# The interface between a nanobody and XisI

The target was the bacterial XisI protein: MDSNSIKQYQACIKQLLSEYETLNTDWSTIETIFDDIQMRYLVLRIGWNNQQRIHLCLIHIDIKDDMVVIQANNTEDMLDDELVALGIPHEKIFPGILPPNIQEHLKHGKLG

The starting nanobody, numbered sequentially like the target, was: EVQLVESGGGLVQAGGSLRLSCAASGSTSNFFKVGWYRQAPGKQRVVVASISSLGNIIYSNSVKGRFTISRDNAKNTVYLQMNSLKPEDTAVYYCWLRLDVGLSYWGQGTQVTVSS

Predicted structure:
């Protein structure tokens, strides 16, 4: 993956994830973590509901091994479809949440 | 709490156009995303288009350039203008609104049938 593609993918991911910053509530905030050096992008919901600690990873996306890897999606959104619509090729998106043996089977762009 | 009512579906010839409307009632002033999904017979419900509270718009690749999503905040209404319709666009179209993660509402759906 060349540096122009990496910069494009980083911009697409940050554009998508920044929308979640509007989801603050009286009891929680959204914290985005955008690390362009380590290529890690997270959306966290953090707060308190009465005495209950709220600390949730809503979305975790990495860029690694020339792929955009969805490591967590605890939303109702179809993140892969949204990333494709923003310009990331479907074959570059990989479901990192799957078990390692399934990931090995899929690494040639055969996403199910 | 929130109710969504679609309208504007129907039968149209290939190459034609339709405009779908989705009127929302209830507490929708702080929506996160709103949009359209469709479900063809025997297939999964898939995204067609969405618009976020920040105004960012997403289209599926199959409709990009042919469909336009818009909203009128004063009327709590979202629209889908569908141009250059193809038989593969035949589906039930569902309006969808999300207030937050895990807090989503769906319309009952409106049938769009495109004949060749």
């Amino acid at each position: 993956m060349d540096s122009n593609s990496i910069k494009q993918y980083q911009a697409c991911i940050k554009q998508l994830l920044s929308e979640y910053e509007t989801l603050n509530t009286d009891w929680s905030t959204i914290e985005t973590i955008f690390d362009d050096i380590q290529m890690r992008y997270l959306v966290l919901r953090i707060g308190w509901n009465n005495q209950q600690r709220i600390h949730l990873c809503l979305i975790h996306i990495d860029i690694k091994d020339d792929m955009v890897v969805i490591q967590a999606n605890n939303t109702e959104d179809m993140l892969d479809d949204e990333l494709v619509a923003l310009g990331i090729p479907h074959e570059k998106i990989f479901p990192g949440i799957l078990p390692p043996n399934i990931q090995e089977h899929l690494k040639h762009g055969k996403l199910g | 709490e929130v109710q969504l009512v679609e309208s504007g579906g129907g039968l149209v010839q290939a190459g034609g156009s339709l405009r779908l409307s989705c009127a929302a009632s209830g507490s929708t002033s702080n929506f996160f995303k709103v949009g359209w999904y469709r479900q063809a017979p025997g297939k999964q419900r898939v995204v067609v288009a969405s618009i976020s509270s920040l105004g960012n718009i997403i289209y599926s690749n199959s409709v990009k350039g042919r469909f336009t999503i818009s909203r009128d905040n004063a009327k709590n209404t979202v629209y889908l203008q569908m141009n250059s319709l193809k038989p593969e666009d035949t589906a039930v179209y569902y309006c969808w609104l999300r207030l937050d993660v895990g807090l989503s509402y769906w319309g009952q759906g409106t049938q769009v049938t495109v004949s060749s």

All structures and binding effects described here were computed, and none should be taken as an experimental measurement.

## CDR1 and the surrounding positions

The first step checked Phe32→Gly in silico, and it looked like a downgrade from the starting design, the initial reference. In CDR1, Phe32 had packed against the target's Glu19, Tyr20 and Leu23, whereas glycine made no lasting contact. The binder's Ser53 gained a hydrogen bond to target Thr22, but its Arg98 lost a salt bridge to target Glu76. The ring probably supplied useful nonpolar cover.

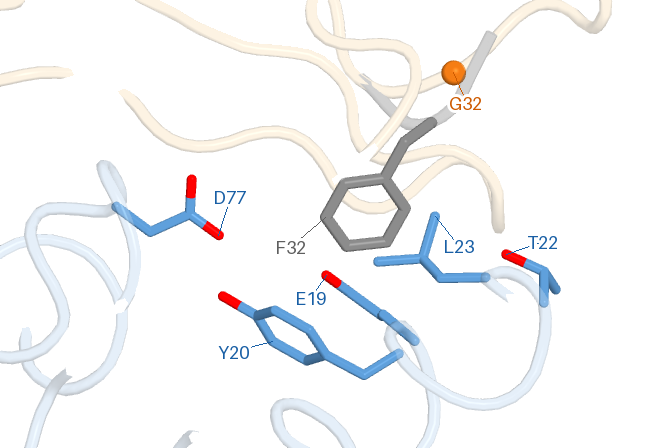
Phe32→Gly near target Glu19, Tyr20 and Leu23, with the old side chain gray, the new one orange and target residues blue. These views use one predicted model apiece and draw its polar contacts as dashes; the text counts only contacts that most of the models share.

Combining Phe32→Asp with Tyr59→Ile seemed to hurt predicted binding badly. No reliable complex emerged. Tyr59, in CDR2, had only grazed the target's Ala85, so suspicion fell on replacing the ring at 32 with a negative charge near target Glu19.

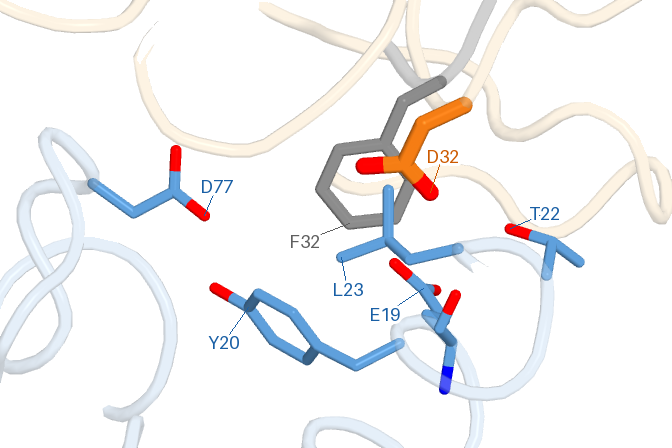
Phe32→Asp near target Glu19, Tyr20 and Leu23.

Taken together, Phe32→Asp and Tyr59→Phe also appeared to disfavor modelled binding strongly. The pose was again uncertain, even with an aromatic ring kept at 59. This pointed further toward the shared aspartate, although it was never tested alone.

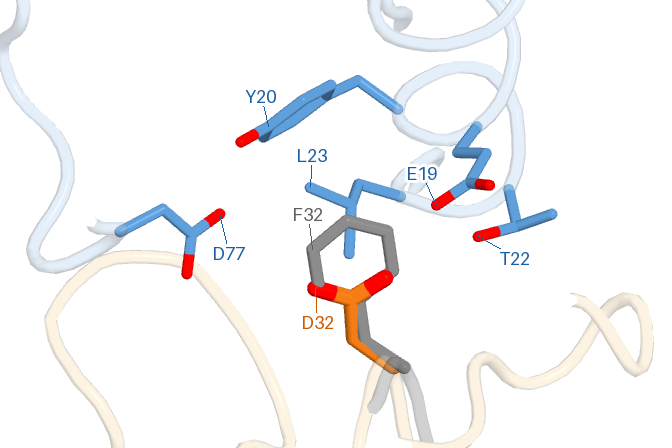
Phe32→Asp beside target Glu19, Tyr20, Thr22 and Leu23.

As a result of Lys33→His, much predicted affinity was lost. Lys33, in CDR1, had formed salt bridges with the target's Asp77 and Glu82, while the variant could not be docked with confidence. Histidine, shorter and mostly neutral, was presumably a poor partner for these acids.

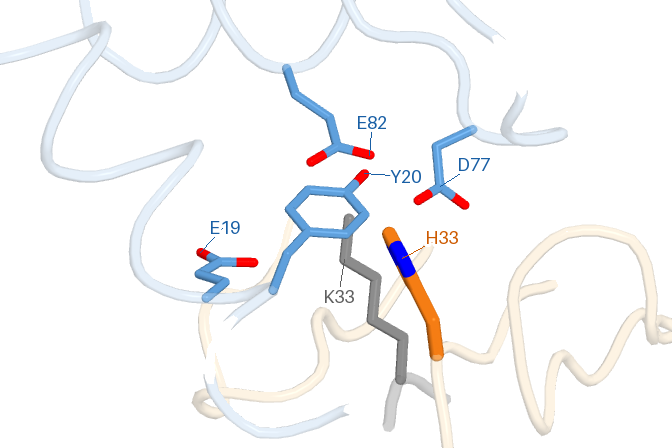
Lys33→His near target Asp77 and Glu82.

The Ser104→Pro variant was predicted to bind about as well as the reference, and was not retained. This CDR3 position gave up its hydrogen bond to the target's Glu76, as did Arg98 its salt bridge. Possibly in compensation, the binder's Leu103 packed on Glu76, while its Val101 met target Tyr20 and formed a backbone hydrogen bond with Glu76.

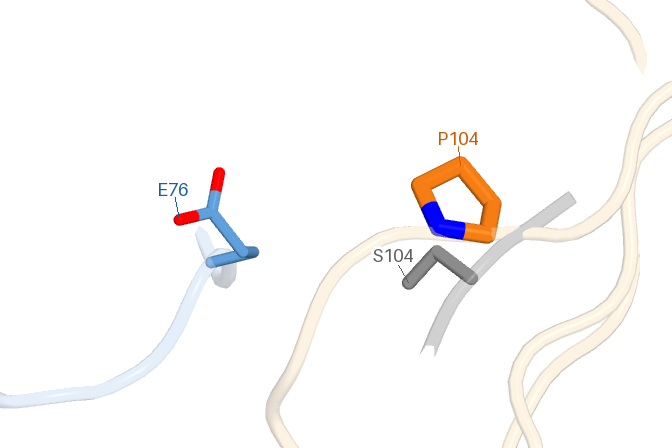
Ser104→Pro near target Glu76.

Checked in silico, Phe32→Arg with Lys33→Tyr looked like a severe downgrade. The pair removed both the ring against the target's helix and the charge facing its Asp77 and Glu82, leaving no credible pose. Either change could have been responsible.

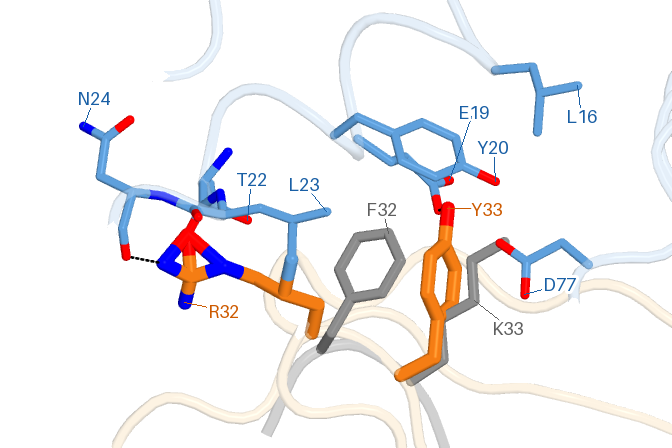
Phe32→Arg and Lys33→Tyr near target Glu19, Tyr20, Leu23 and Asp77.

## The CDR2 and CDR3 surfaces

The paired changes Asn56→Thr and Gly102→Gln seemed to help predicted binding, and the variant became the reference. In CDR2, threonine kept asparagine's hydrogen bond to the target's Glu19 but not its packing. In CDR3, where glycine had scarcely reached target Glu76, glutamine packed on Thr75 and Glu76 and hydrogen-bonded to the Asn74 backbone. The binder's Arg98 also gained packing on target Asp77, and its Val101 on target Tyr20 and Leu58. Closer seating of CDR3 was a plausible cause, although neither change was isolated.

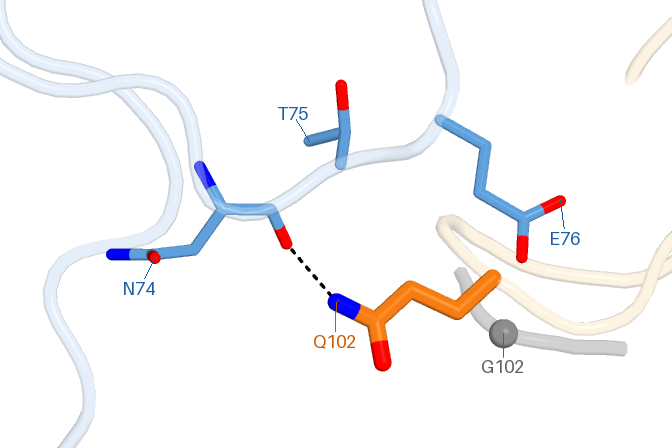
Gly102→Gln beside target Asn74, Thr75 and Glu76.

Taken on its own, Ser53→Thr appeared neutral for computed binding and was set aside. The added methyl group turned a glancing CDR2 contact with the target's Thr22 into packing. However, the binder's Val47 and Arg98 lost packing on target Asp81 and Asp77, respectively, perhaps cancelling the benefit.

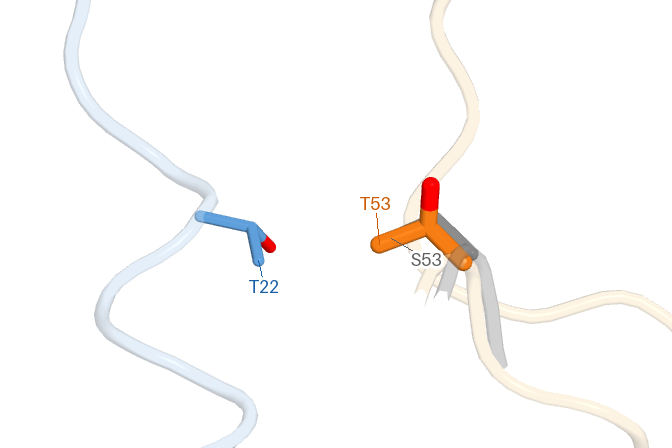
Ser53→Thr beside target Thr22.

With Arg98→His, predicted affinity fell sharply. Histidine at this CDR3 position still packed on the target's Glu76 and Asp77 and hydrogen-bonded to Asp77, but lacked arginine's salt bridge to Asp77 and its hydrogen bond to the Glu76 backbone. The binder's Gln102 also left target Thr75. This acidic loop apparently called for a long, charged side chain.

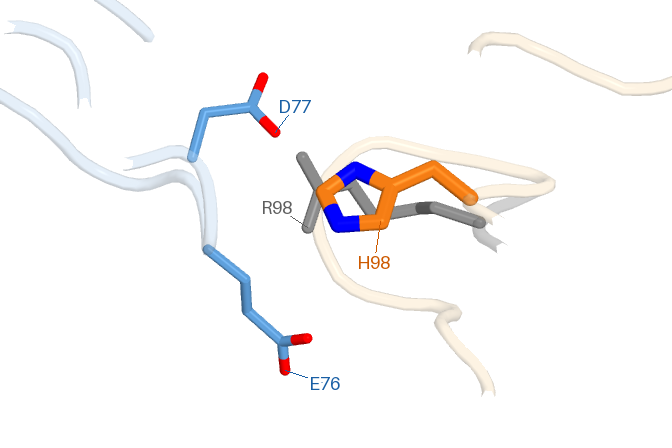
Arg98→His beside target Glu76 and Asp77.

A variant carrying Phe32→Asn and Ser52→Thr was predicted to be a far weaker binder than the reference. Asn32 hydrogen-bonded to the target's Thr22 and touched Leu23, but no longer covered Glu19 or Tyr20. In CDR2, Thr52 packed on Glu19 where serine had hydrogen-bonded to it. The binder's Lys33 traded target Asp77 for Glu19, and its Thr56 lost the bond to Glu19. New framework contacts with target Asp81 and Glu82 evidently did not offset this rearrangement.

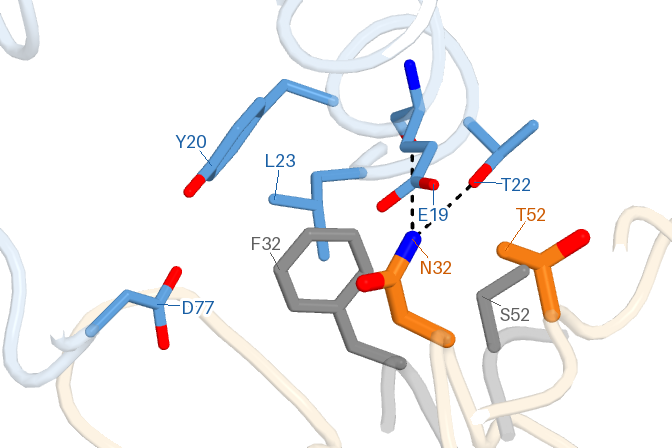
Phe32→Asn and Ser52→Thr near target Glu19, Tyr20, Thr22 and Leu23.

Examined in silico, Leu99→Asp looked like a major downgrade. No dependable pose was found, yet Leu99 had only brushed the target's Leu23, so its contacts did not explain the result. Leucine may have supported the shape of CDR3, or the acidic target may have repelled the added charge.

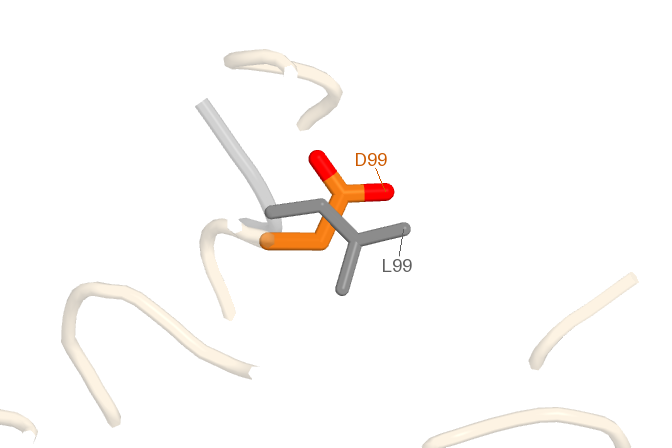
Leu99→Asp, with no target residue close enough to be drawn.

The Ser104→Val change seemed to hurt modelled binding. Like proline, valine could not keep the hydrogen bond to the target's Glu76, but this time no new contacts appeared. The binder's Arg98 and Gln102 also lost packing on target Asp77 and Thr75, respectively, suggesting a looser CDR3.

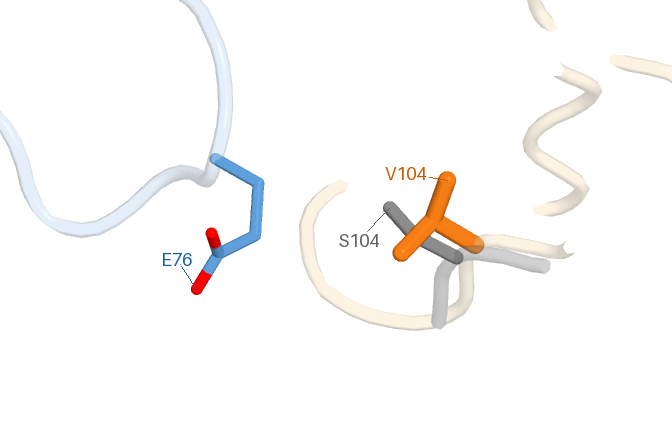
Ser104→Val near target Glu76.

## Charged contacts and the target's helix

Taken as a pair, Lys33→Phe and Gln102→Arg appeared strongly unfavorable for predicted binding. The complex could not be placed reliably. Phenylalanine could not reproduce lysine's salt bridges to the target's Asp77 and Glu82, which may have been cause enough, so arginine's effect on the contacts with target Asn74, Thr75 and Glu76 remained unknown.

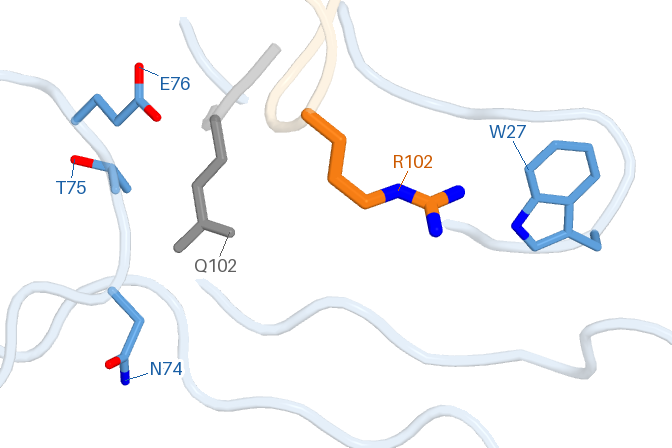
Gln102→Arg near target Asn74, Thr75 and Glu76, with the variant laid onto the reference pose.

Following Phe32→Tyr and Asp100→Met, a large share of predicted affinity was lost. No convincing pose remained. Tyrosine preserved the ring at 32 while adding a hydroxyl, whereas methionine removed the CDR3 charge that had paired with the target's Arg45. The latter seemed the likelier cause, but the step could not separate them.

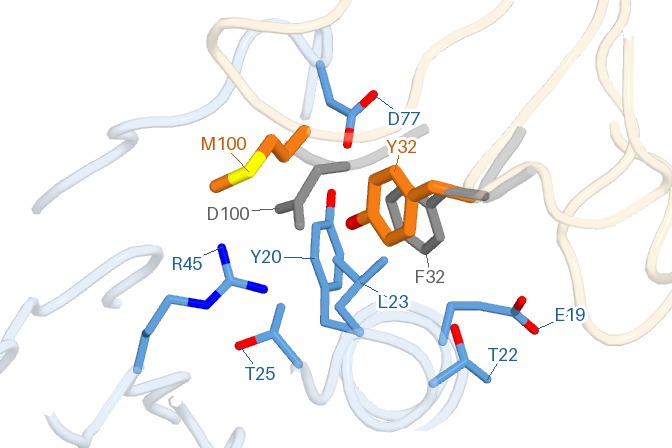
Phe32→Tyr and Asp100→Met near target Tyr20, Leu23 and Arg45, with the variant laid onto the reference pose.

The Asp100→Leu variant was computed to be a much weaker binder than the reference. Here a single change, removing the partner of the target's Arg45, sufficed to leave the pose uncertain. That salt bridge thus appeared important, and a nonpolar side chain a poor substitute.

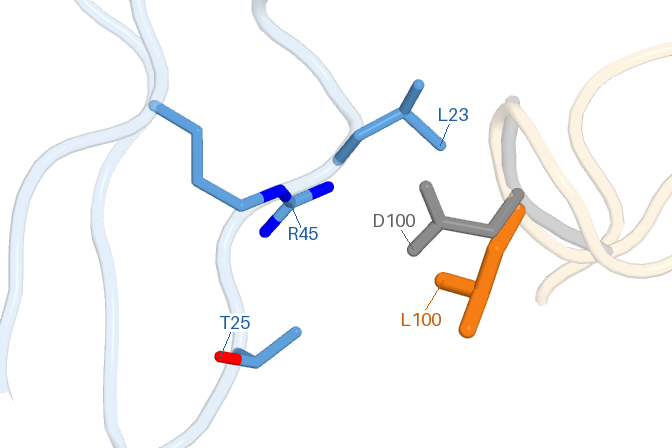
Asp100→Leu near target Leu23, Thr25 and Arg45.

Checked in silico, Lys33→Arg looked like a downgrade. Arginine kept the salt bridge to the target's Asp77 but lost both the packing there and the bridge to Glu82. The penalty was milder than with histidine, suggesting that charge mattered and that lysine's slimmer tip fitted better between the acids.

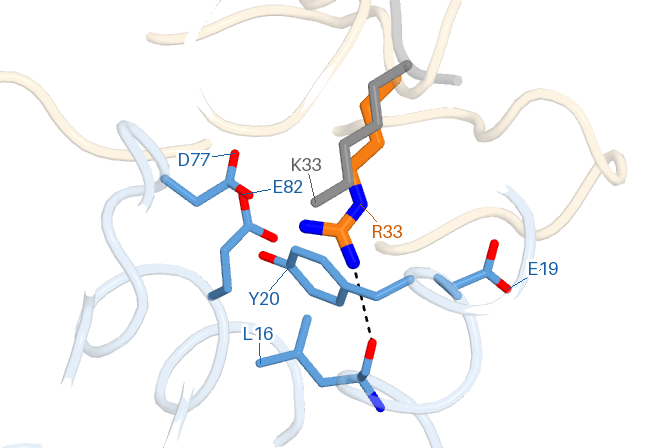
Lys33→Arg near target Asp77 and Glu82.

Introducing Lys33→Glu with Thr56→Val seemed to hurt predicted binding greatly. No trustworthy complex was obtained. Glutamate reversed the charge facing the target's Asp77 and Glu82, probably causing repulsion, while valine lacked the hydroxyl that could bond to target Glu19. Their separate costs were unresolved.

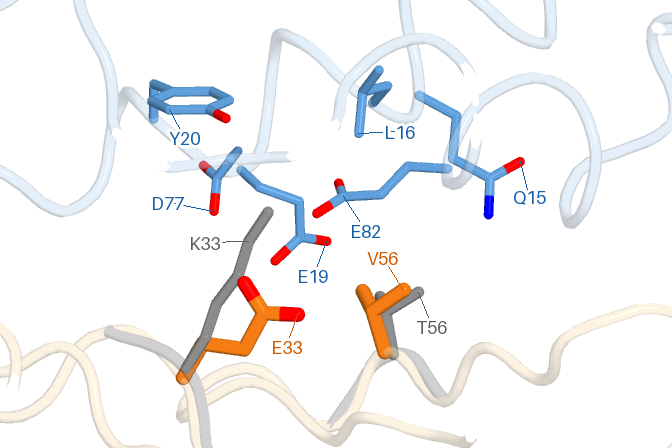
Lys33→Glu and Thr56→Val near target Glu19, Asp77 and Glu82, with the variant laid onto the reference pose.

Taken together, Phe32→Leu and Arg98→Tyr appeared to disfavor computed binding heavily. The binding position was again undefined. Leucine offered a smaller nonpolar surface to the target's helix, and tyrosine could not form a salt bridge with target Asp77. Given the histidine result at 98, losing arginine might alone have sufficed.

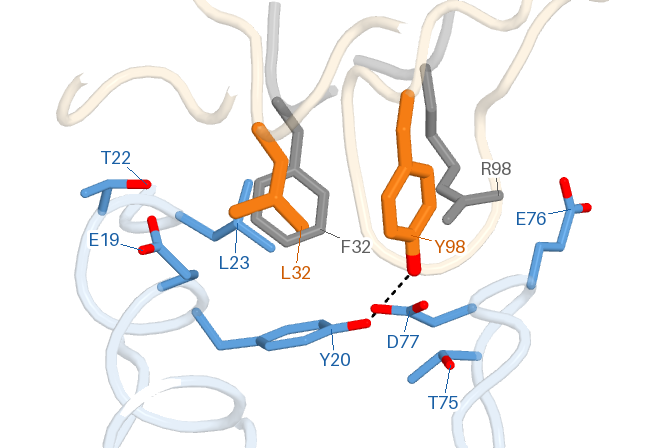
Phe32→Leu and Arg98→Tyr near target Tyr20, Leu23, Glu76 and Asp77, with the variant laid onto the reference pose.

As a result of Ser52→His, predicted affinity was gained, and the change was carried forward. Histidine packed on the target's Glu19 in place of serine's hydrogen bond, while the binder's neighboring Ser53 formed new hydrogen bonds with that residue's side chain and backbone. This tighter CDR2 arrangement apparently outweighed the loss of contacts between binder Val47, Val101 and Gln102 and target Asp81, Leu58 and Asn74, respectively. Thr52 had also packed on Glu19, but without these new bonds and in a variant lacking Phe32.

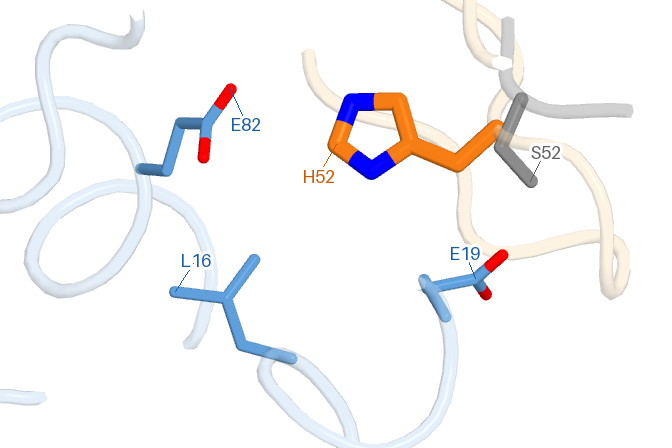
Ser52→His near target Leu16, Glu19 and Glu82.

## The interface as a whole

The best design carried Ser52→His, Asn56→Thr and Gly102→Gln. It was predicted to bind far better than the starting nanobody, with moderate confidence in the modelled interface.

Its sequence was: EVQLVESGGGLVQAGGSLRLSCAASGSTSNFFKVGWYRQAPGKQRVVVASIHSLGTIIYSNSVKGRFTISRDNAKNTVYLQMNSLKPEDTAVYYCWLRLDVQLSYWGQGTQVTVSS

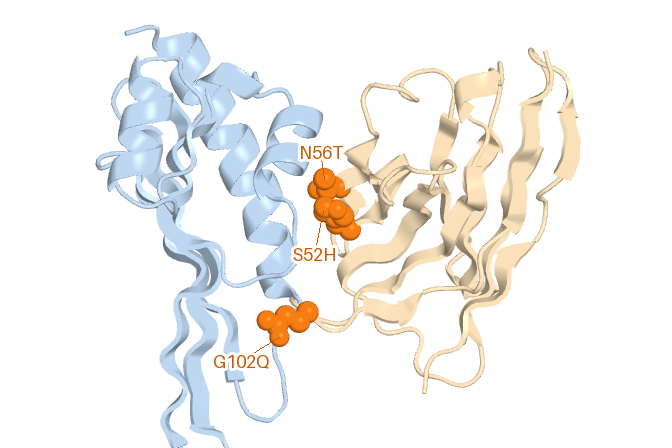
The final complex, with the target pale blue, the binder pale orange and side chains that differ from the start as orange spheres.

The predictions favored a binder that matched the target's charges: lysine at 33 between target Asp77 and Glu82, arginine at 98 against target Glu76 and Asp77, and aspartate at 100 opposite target Arg45. Along the target's helix, they favored phenylalanine at 32 over Glu19, Tyr20 and Leu23, and a CDR2 in which His52 packed on Glu19 while Ser53, Thr56 and the Leu54 backbone hydrogen-bonded to it. The binder's Ile58, Val101 and Gln102 added packing on target Ala85 and Leu86, Tyr20 and Thr75, and Glu76, respectively, although the benefit of Gln102 was seen only alongside Thr56.

The models argued against neutralizing positions 33, 98 or 100, stripping the ring from 32, or placing an acid at 99, and even arginine at 33 carried a cost. Threonine at 53 and proline at 104 were tolerated without predicted gain, whereas valine at 104 was disfavored.